# Sequence edits in a minibinder against 3-methyl-2-oxobutanoate hydroxymethyltransferase

The target was 3-methyl-2-oxobutanoate hydroxymethyltransferase from Mycobacteriaceae.

Target sequence: MRVIALDGGARAIIERLSSQPWGCARFLSVAEPRRNAEEQDWVSLLDTDGAVSSLAEELAAADVVVMVATTGGDAAAASIIGAASTVRAIMTAGVVVREGAAASQTVAVLRPLARVLVVSGHEEDVSDLLSALRA

Starting binder sequence: QEIVLEFNFNKGDISIDQIKRLAKMPIKGLSFEVFTADNPDDVAETLREFYKEQGVDADISVEKDDNGRPYLRIEVTRKN

The two are predicted to dock like this:
Amino acid sequence: MRVIALDGGARAIIERLSSQPWGCARFLSVAEPRRNAEEQDWVSLLDTDGAVSSLAEELAAADVVVMVATTGGDAAAASIIGAASTVRAIMTAGVVVREGAAASQTVAVLRPLARVLVVSGHEEDVSDLLSALRA
Amino acid sequence: QEIVLEFNFNKGDISIDQIKRLAKMPIKGLSFEVFTADNPDDVAETLREFYKEQGVDADISVEKDDNGRPYLRIEVTRKN
């Protein structure tokens, strides 16, 4: 399983989750500037230690991809990750942690990309989704 | 405490076991039977019966995304 944070709020959530024992989860974040890659169809990832990893290498080892977002989710990164996962027949899920109607653009982008999309006000539901997808 | 689950039946196969596990996520619920995952209306009716038996307030609909493709939307109001 690969868990990919799409924004700074989501990165904070997955960093807290990564401090817990997980059987088969690897936690990643979208690397912040893509200005040098604006005509490329890939994204760079960071692990929880800040080491760079490539999307293609991570997806080659993934059975499930979970995209995590908050109000600031990166829609372009979500589209690239979702398309790359679809081509590889990787099961894709999304989780948006928000209050109220915030991040409605992020929800709309994830909806066609994800087999399962969860929207919740509580970051604890991210942990529950990861557990439901592994068992 | 509101949680929304959306299942996209047009992005390849979603298994009956995945639906059962994910539908229990908001409630830690009992076992229930799902007979087909091919028809979102049949899944919606099964989940309405399941949540009703658990005393769970759920609003379940089949909706369309911005591309006109159907998805199952489940809005659960959790106790506490």

All structures and effects described here were computed by a structure prediction model, not measured, and real binding may differ.

(1) Binding under the binder edits E2K, L5M and I14G was predicted to be preserved. Positions 2 and 5 in the first strand only grazed target V119/S120 and L117/V118, before and after, while loop position 14 kept a faint contact with target R115. Such marginal contacts probably left little to gain or lose. The starting design remained the template, the best design so far.

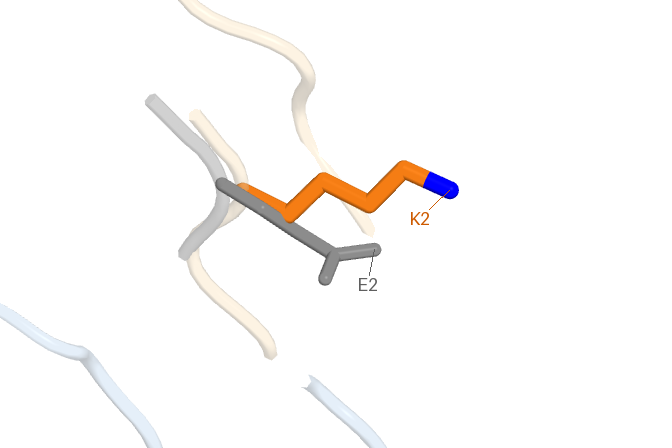
E2K, with no target residue near enough to draw; close-ups show old side chains in gray, new ones in orange and target residues in blue. Here and below, any dashes link polar atoms that lie close in one sampled model; a bond that most other predictions lack is treated as absent in the text.

(2) The predicted consequence of D66V, Y71W and R78K for complex formation was a loss. In the third strand, Y71 had hydrogen-bonded to and packed against target R111, and R78 had formed a salt bridge with target D125; loop residue D66 had no stable contact. The variant could not be placed reliably. Tryptophan lacks the tyrosine hydroxyl and lysine is shorter than arginine, so either may have mattered.

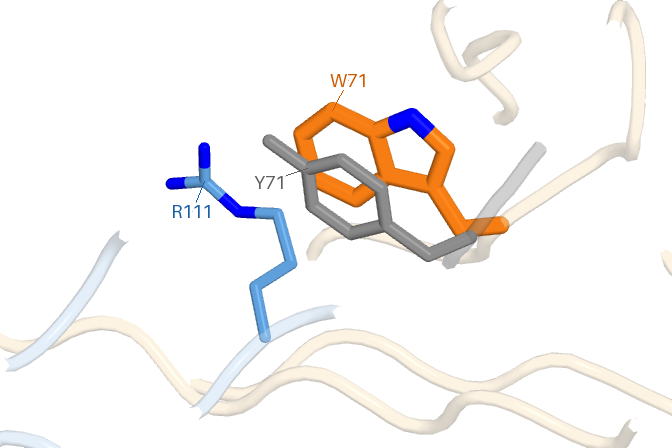
Y71W beside target R111.

(3) Against the template, L5M with N8F was predicted to give a much poorer binder, and no dependable complex emerged. N8, in the first strand, had hydrogen-bonded to the backbones of target R111 and R115. Since L5M had been tolerated in variant 1, suspicion fell on phenylalanine, whose bulky side chain cannot donate a hydrogen bond.

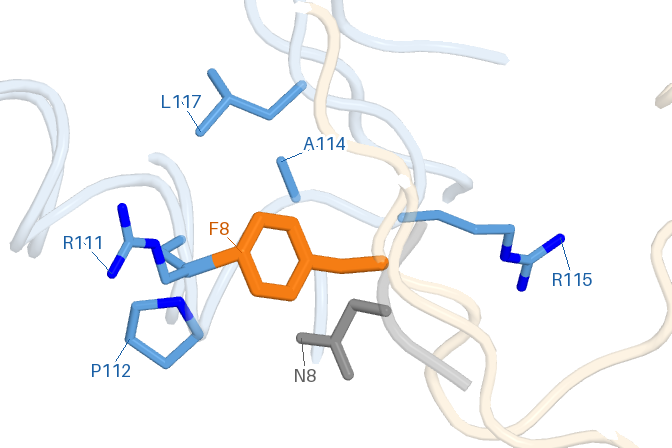
N8F with target R111, P112, A114, R115 and L117.

(4) L5Y with N8Y was likely to be strongly detrimental to binding, and the binder's position was unresolved. Tyrosine has a hydroxyl, but holds it much farther out than the asparagine amide that had reached the target R111 backbone. A ring at the lightly contacting position 5 may also have contributed.

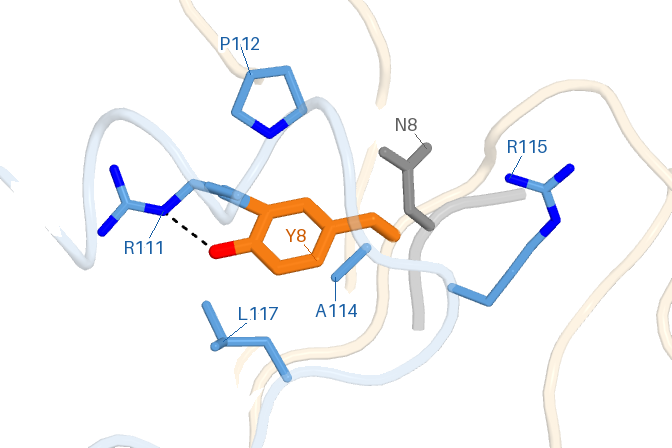
N8Y with target R111, P112, A114, R115 and L117.

(5) For E6A, K11E and R78E, the model expected binding to fall sharply and gave no trustworthy arrangement. E6 and R78 had formed salt bridges with target R111 and D125, and loop residue K11 had hydrogen-bonded to target T86. Removing one charge and reversing two plausibly spoiled the electrostatic match.

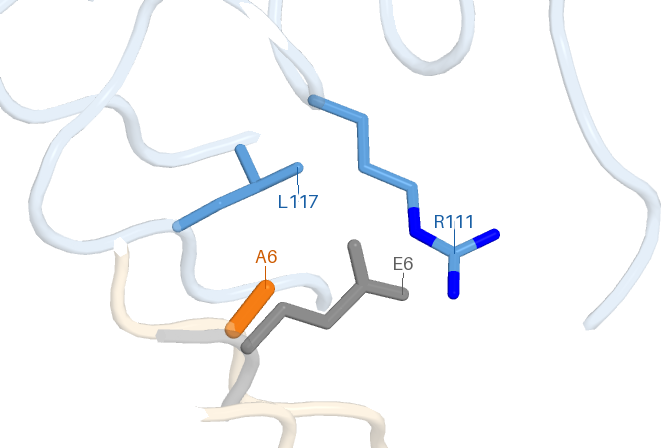
E6A with target R111 and L117.

(6) The predicted binding outlook for E2A, I14V and D65H was strongly negative, with the docking left uncertain. E2 and I14 had hardly touched the target, whereas D65, in the second strand, had rested against target R111. Losing an acid beside that arginine was a possible cause, though it was not tested alone.

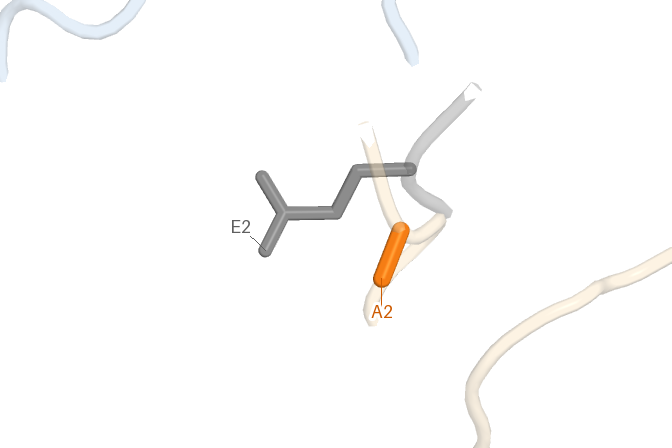
E2A, with no target residue within drawing range.

(7) Binding under K28V and D65Y was predicted to be severely impaired, and no reliable complex was obtained. Valine could not reproduce the salt bridge from loop residue K28 to target D128. Tyrosine, like histidine before it, replaced the small acid next to target R111 with a ring.

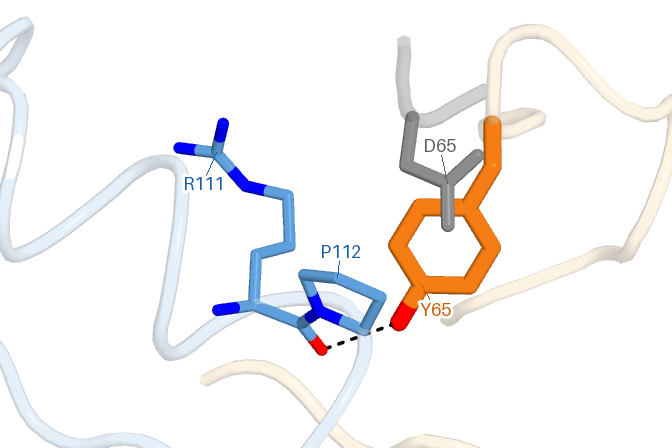
D65Y with target R111 and P112.

(8) R21W with M25F brought a predicted loss in complex formation. In the first helix, W21 still packed on target A132 but lacked the arginine's hydrogen bond to its backbone. Loop residue M25 had lain against target V118, D128 and L129, whereas F25 made no lasting contact, perhaps because a rigid ring fitted less readily. The contacts of binder I3 with target D125 and binder K28 with target D128 also disappeared.

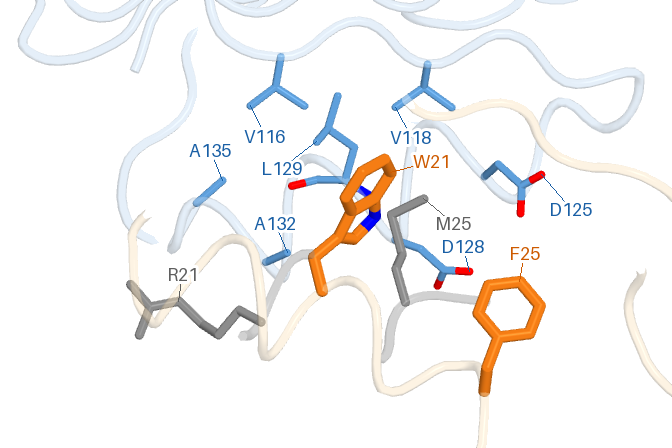
R21W and M25F with target V116, V118, D125, D128, L129, A132 and A135.

(9) Relative to the template, E6Q with R21I was predicted to yield a far weaker binder, whose placement was uncertain. Glutamine kept the size of E6 but not the charge that paired with target R111. Isoleucine could not supply the side-chain hydrogen bond from R21 to target A132.

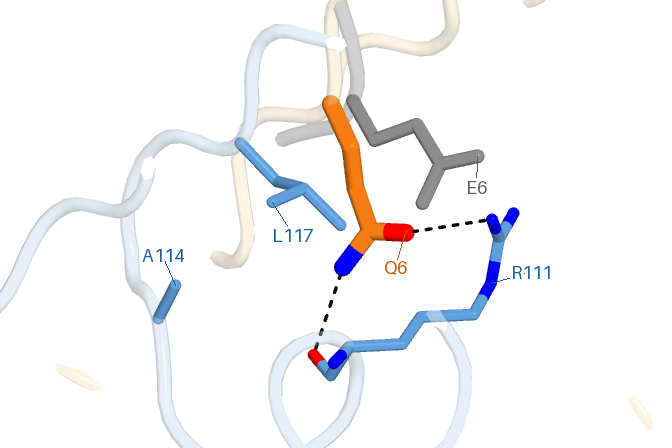
E6Q with target R111, A114 and L117.

(10) S15V, Q18L and L22V were likely, together, to benefit binding. In the first helix, Q18 had only brushed target M91, while L18 packed on target M91, R115 and V116. The smaller V22 kept target V116 but gave up A132 and L133. Loop residue V15 newly grazed target R115, and binder L5 gained packing on target V118. Leucine plausibly suited this largely nonpolar patch better than glutamine, although no edit was isolated. This variant became the template.

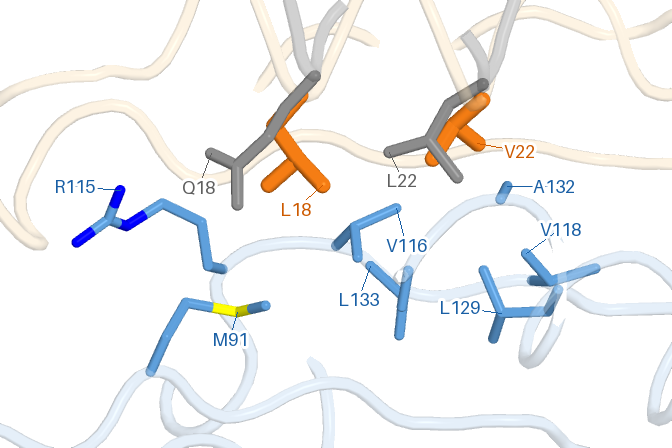
L22V and Q18L with target M91, R115, V116, V118, L129, A132 and L133.

(11) For N8F, K11L and M25K, the model expected a steep fall in binding and could not settle on a complex. In the new template, N8 hydrogen-bonded to the target backbone at P112 as well as R111, and K11 bonded to target T86. Neither replacement side chain could do so. M25K also put a charge where methionine had packed on target V118 and L129.

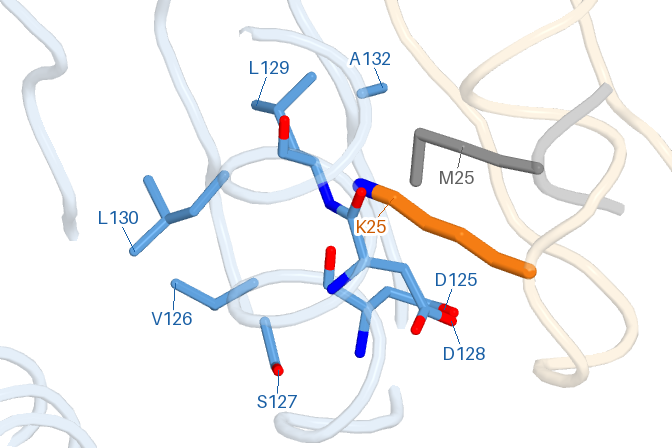
M25K, with the variant overlaid on the earlier design's pose, near target D125, D128, L129 and A132.

(12) The modelled binding outlook for V4I with N8Y was very poor, and no credible docking was found. V4 had paired with target V119 through its backbone, which isoleucine could in principle also do. A ring in place of the N8 amide was therefore the likelier cause.

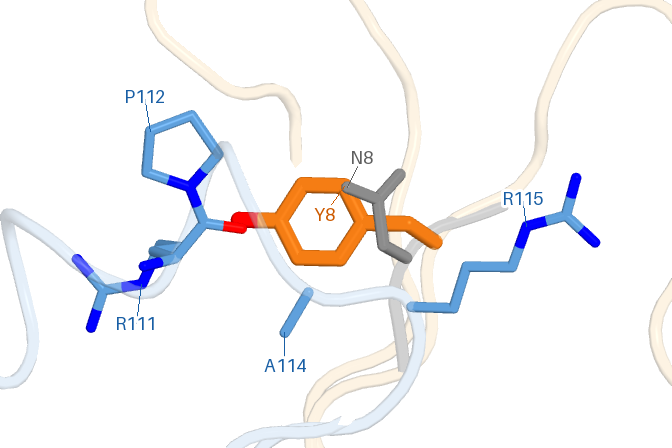
N8Y with target R111, P112, A114 and R115.

(13) Binding under F7H and R21L was predicted to be greatly impaired, with no well-defined complex. F7, in the first strand, had packed on target V116, a nonpolar partner less suited to histidine. R21 had packed on target A132 and R134, and removing its positive charge near R134 evidently did not rescue the pair.

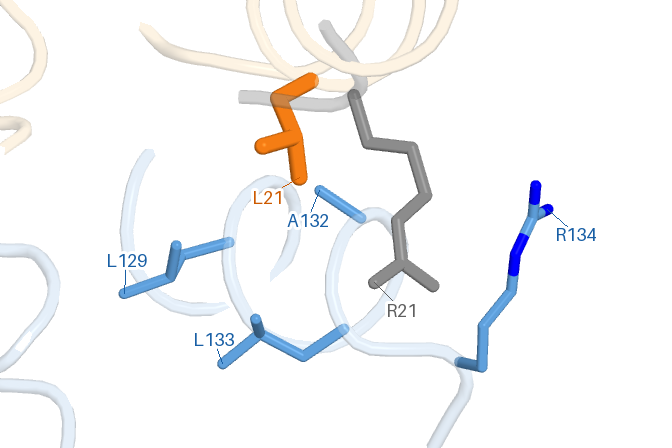
R21L, with the variant overlaid on the earlier design's pose, near target L129, A132, L133 and R134.

(14) The predicted effect of V4L with R78L on complex formation was a large loss. L4 kept the backbone bond to target V119 and added packing there, but L78 no longer engaged target D125. Binder I3 also lost its packing on target V118, and binder N8 its bond to target P112. The added nonpolar contact apparently did not offset these losses.

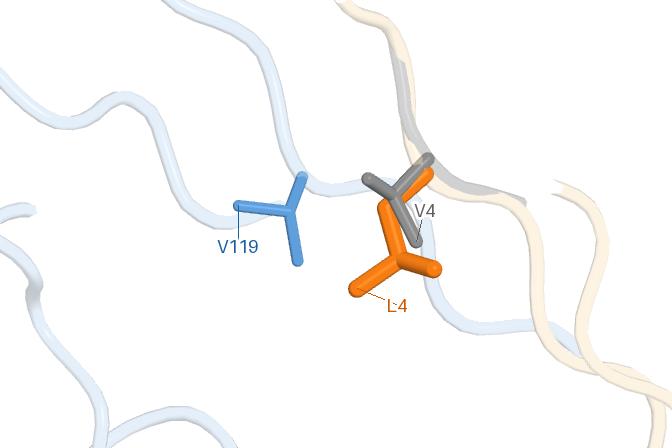
V4L beside target V119.

(15) Against the template, E2D with R78E was predicted to leave a much poorer binder. Position 2 still only skimmed target V119 and S120. E78 lost the salt bridge to target D125 and merely brushed target H122. With both leucine and glutamate at 78, the missing salt bridge was a shared, plausible explanation.

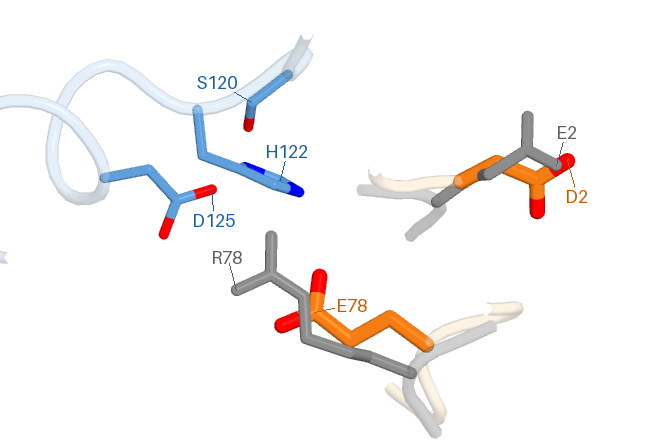
R78E and E2D with target S120, H122 and D125.

(16) E2K with D13P was likely to be strongly beneficial for binding. K2 remained peripheral. Loop residue D13 had scarcely reached target R115 in the template, whereas P13 packed against it and made a backbone hydrogen bond to it. Binder I3, K11 and L18 gained packing on target S120, A114 and L129, respectively, while binder L5 left target V118 and binder R21 left target R134. Proline may have stiffened the loop in a useful shape. Variant 1, which included E2K, had been neutral, pointing toward D13P without isolating it. This variant became the template.

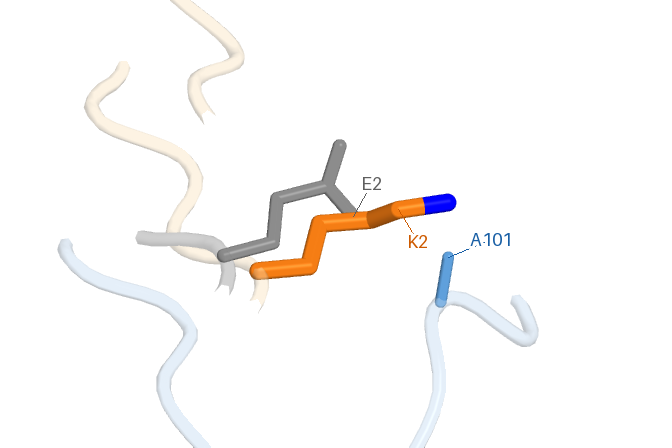
E2K with target A101.

(17) For L5F, E6Q and N8E, the model expected binding to drop markedly. F5 gained packing on target V118, but Q6 made a hydrogen bond to target R111 in place of the salt bridge. E8 kept its backbone pairing with target R115 yet lost the bonds to the R111 and P112 backbone, consistent with a carboxylate being unable to donate them. Binder K11 also lost target T86, A114 and R115. New packing by binder R21, V22 and M25 did not appear to compensate.

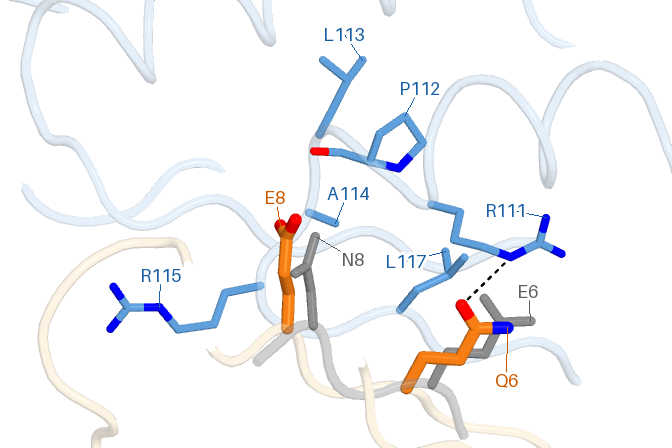
E6Q and N8E with target R111, P112, L113, A114, R115 and L117.

(18) The computed binding outlook for V4L, L5N and D66W was strongly unfavorable, and the binder could not be positioned with confidence. V4 had bonded to target V119 through its backbone, while L5 and D66 had only light contacts, the latter with target A108. These contacts did not explain so large an effect.

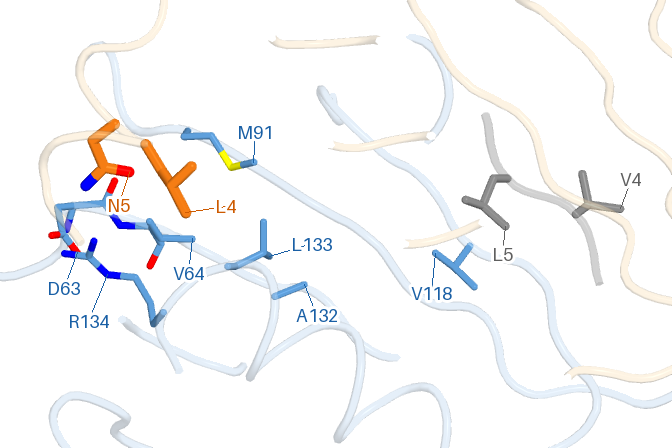
V4L and L5N, with the variant overlaid on the earlier design's pose, near target V64, M91, V118, A132 and L133.

(19) Binding under N8F and M25K was predicted to be heavily impaired, again without a reliable complex. M25 no longer had a stable target contact in this template. Loss of the N8 side-chain bonds to the target R111 and P112 backbone was thus the more probable cause.

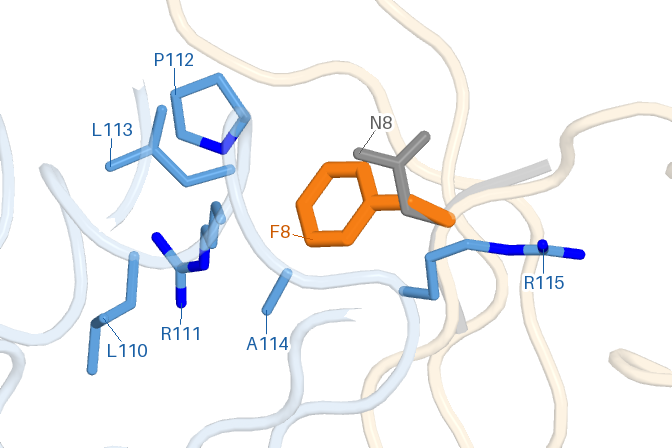
N8F with target L110, R111, P112, L113, A114 and R115.

The best design overall was variant 16, carrying E2K, D13P, S15V, Q18L and L22V. Its interface was modelled with confidence, and it was predicted to bind far better than the starting design.

Final binder sequence: QKIVLEFNFNKGPIVIDLIKRVAKMPIKGLSFEVFTADNPDDVAETLREFYKEQGVDADISVEKDDNGRPYLRIEVTRKN

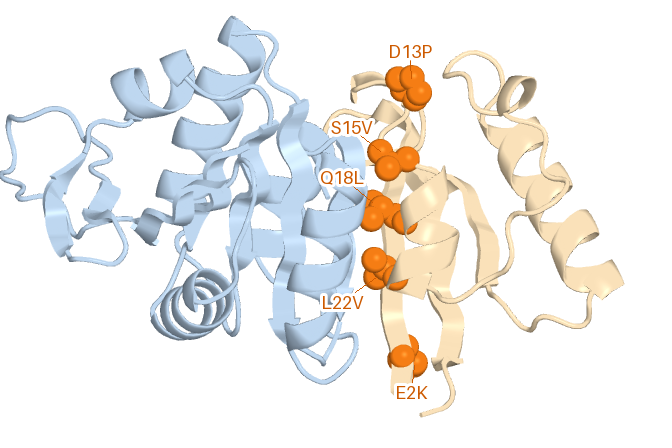
The final complex, with the target in pale blue, the binder in pale orange and side chains that differ from the start as orange spheres.

The predictions favored a binder strand paired with the target's strand, through backbone bonds from binder positions 4, 6 and 8 to target V119, L117 and R115. Position 8 favored asparagine, a small donor to the target R111 and P112 backbone. Target R111 was met by the acids E6 and D65 and by Y71, and target T86 by K11. Target D125 paired with binder R78, and target D128 with a lysine, K24 in the final design. Nonpolar binder residues I3, F7, L18 and V22 covered target V116, V118, L129 and A132, while P13 lay against target R115.

The predictions argued against rings or an acid at binder position 8, loss of the acids at 6 and 65, and replacement of the arginines at 21 and 78. Because every variant combined edits, these preferences remained inferences. Overall, they favored keeping the polar anchors while refining nonpolar packing in the first helix and the loop before it.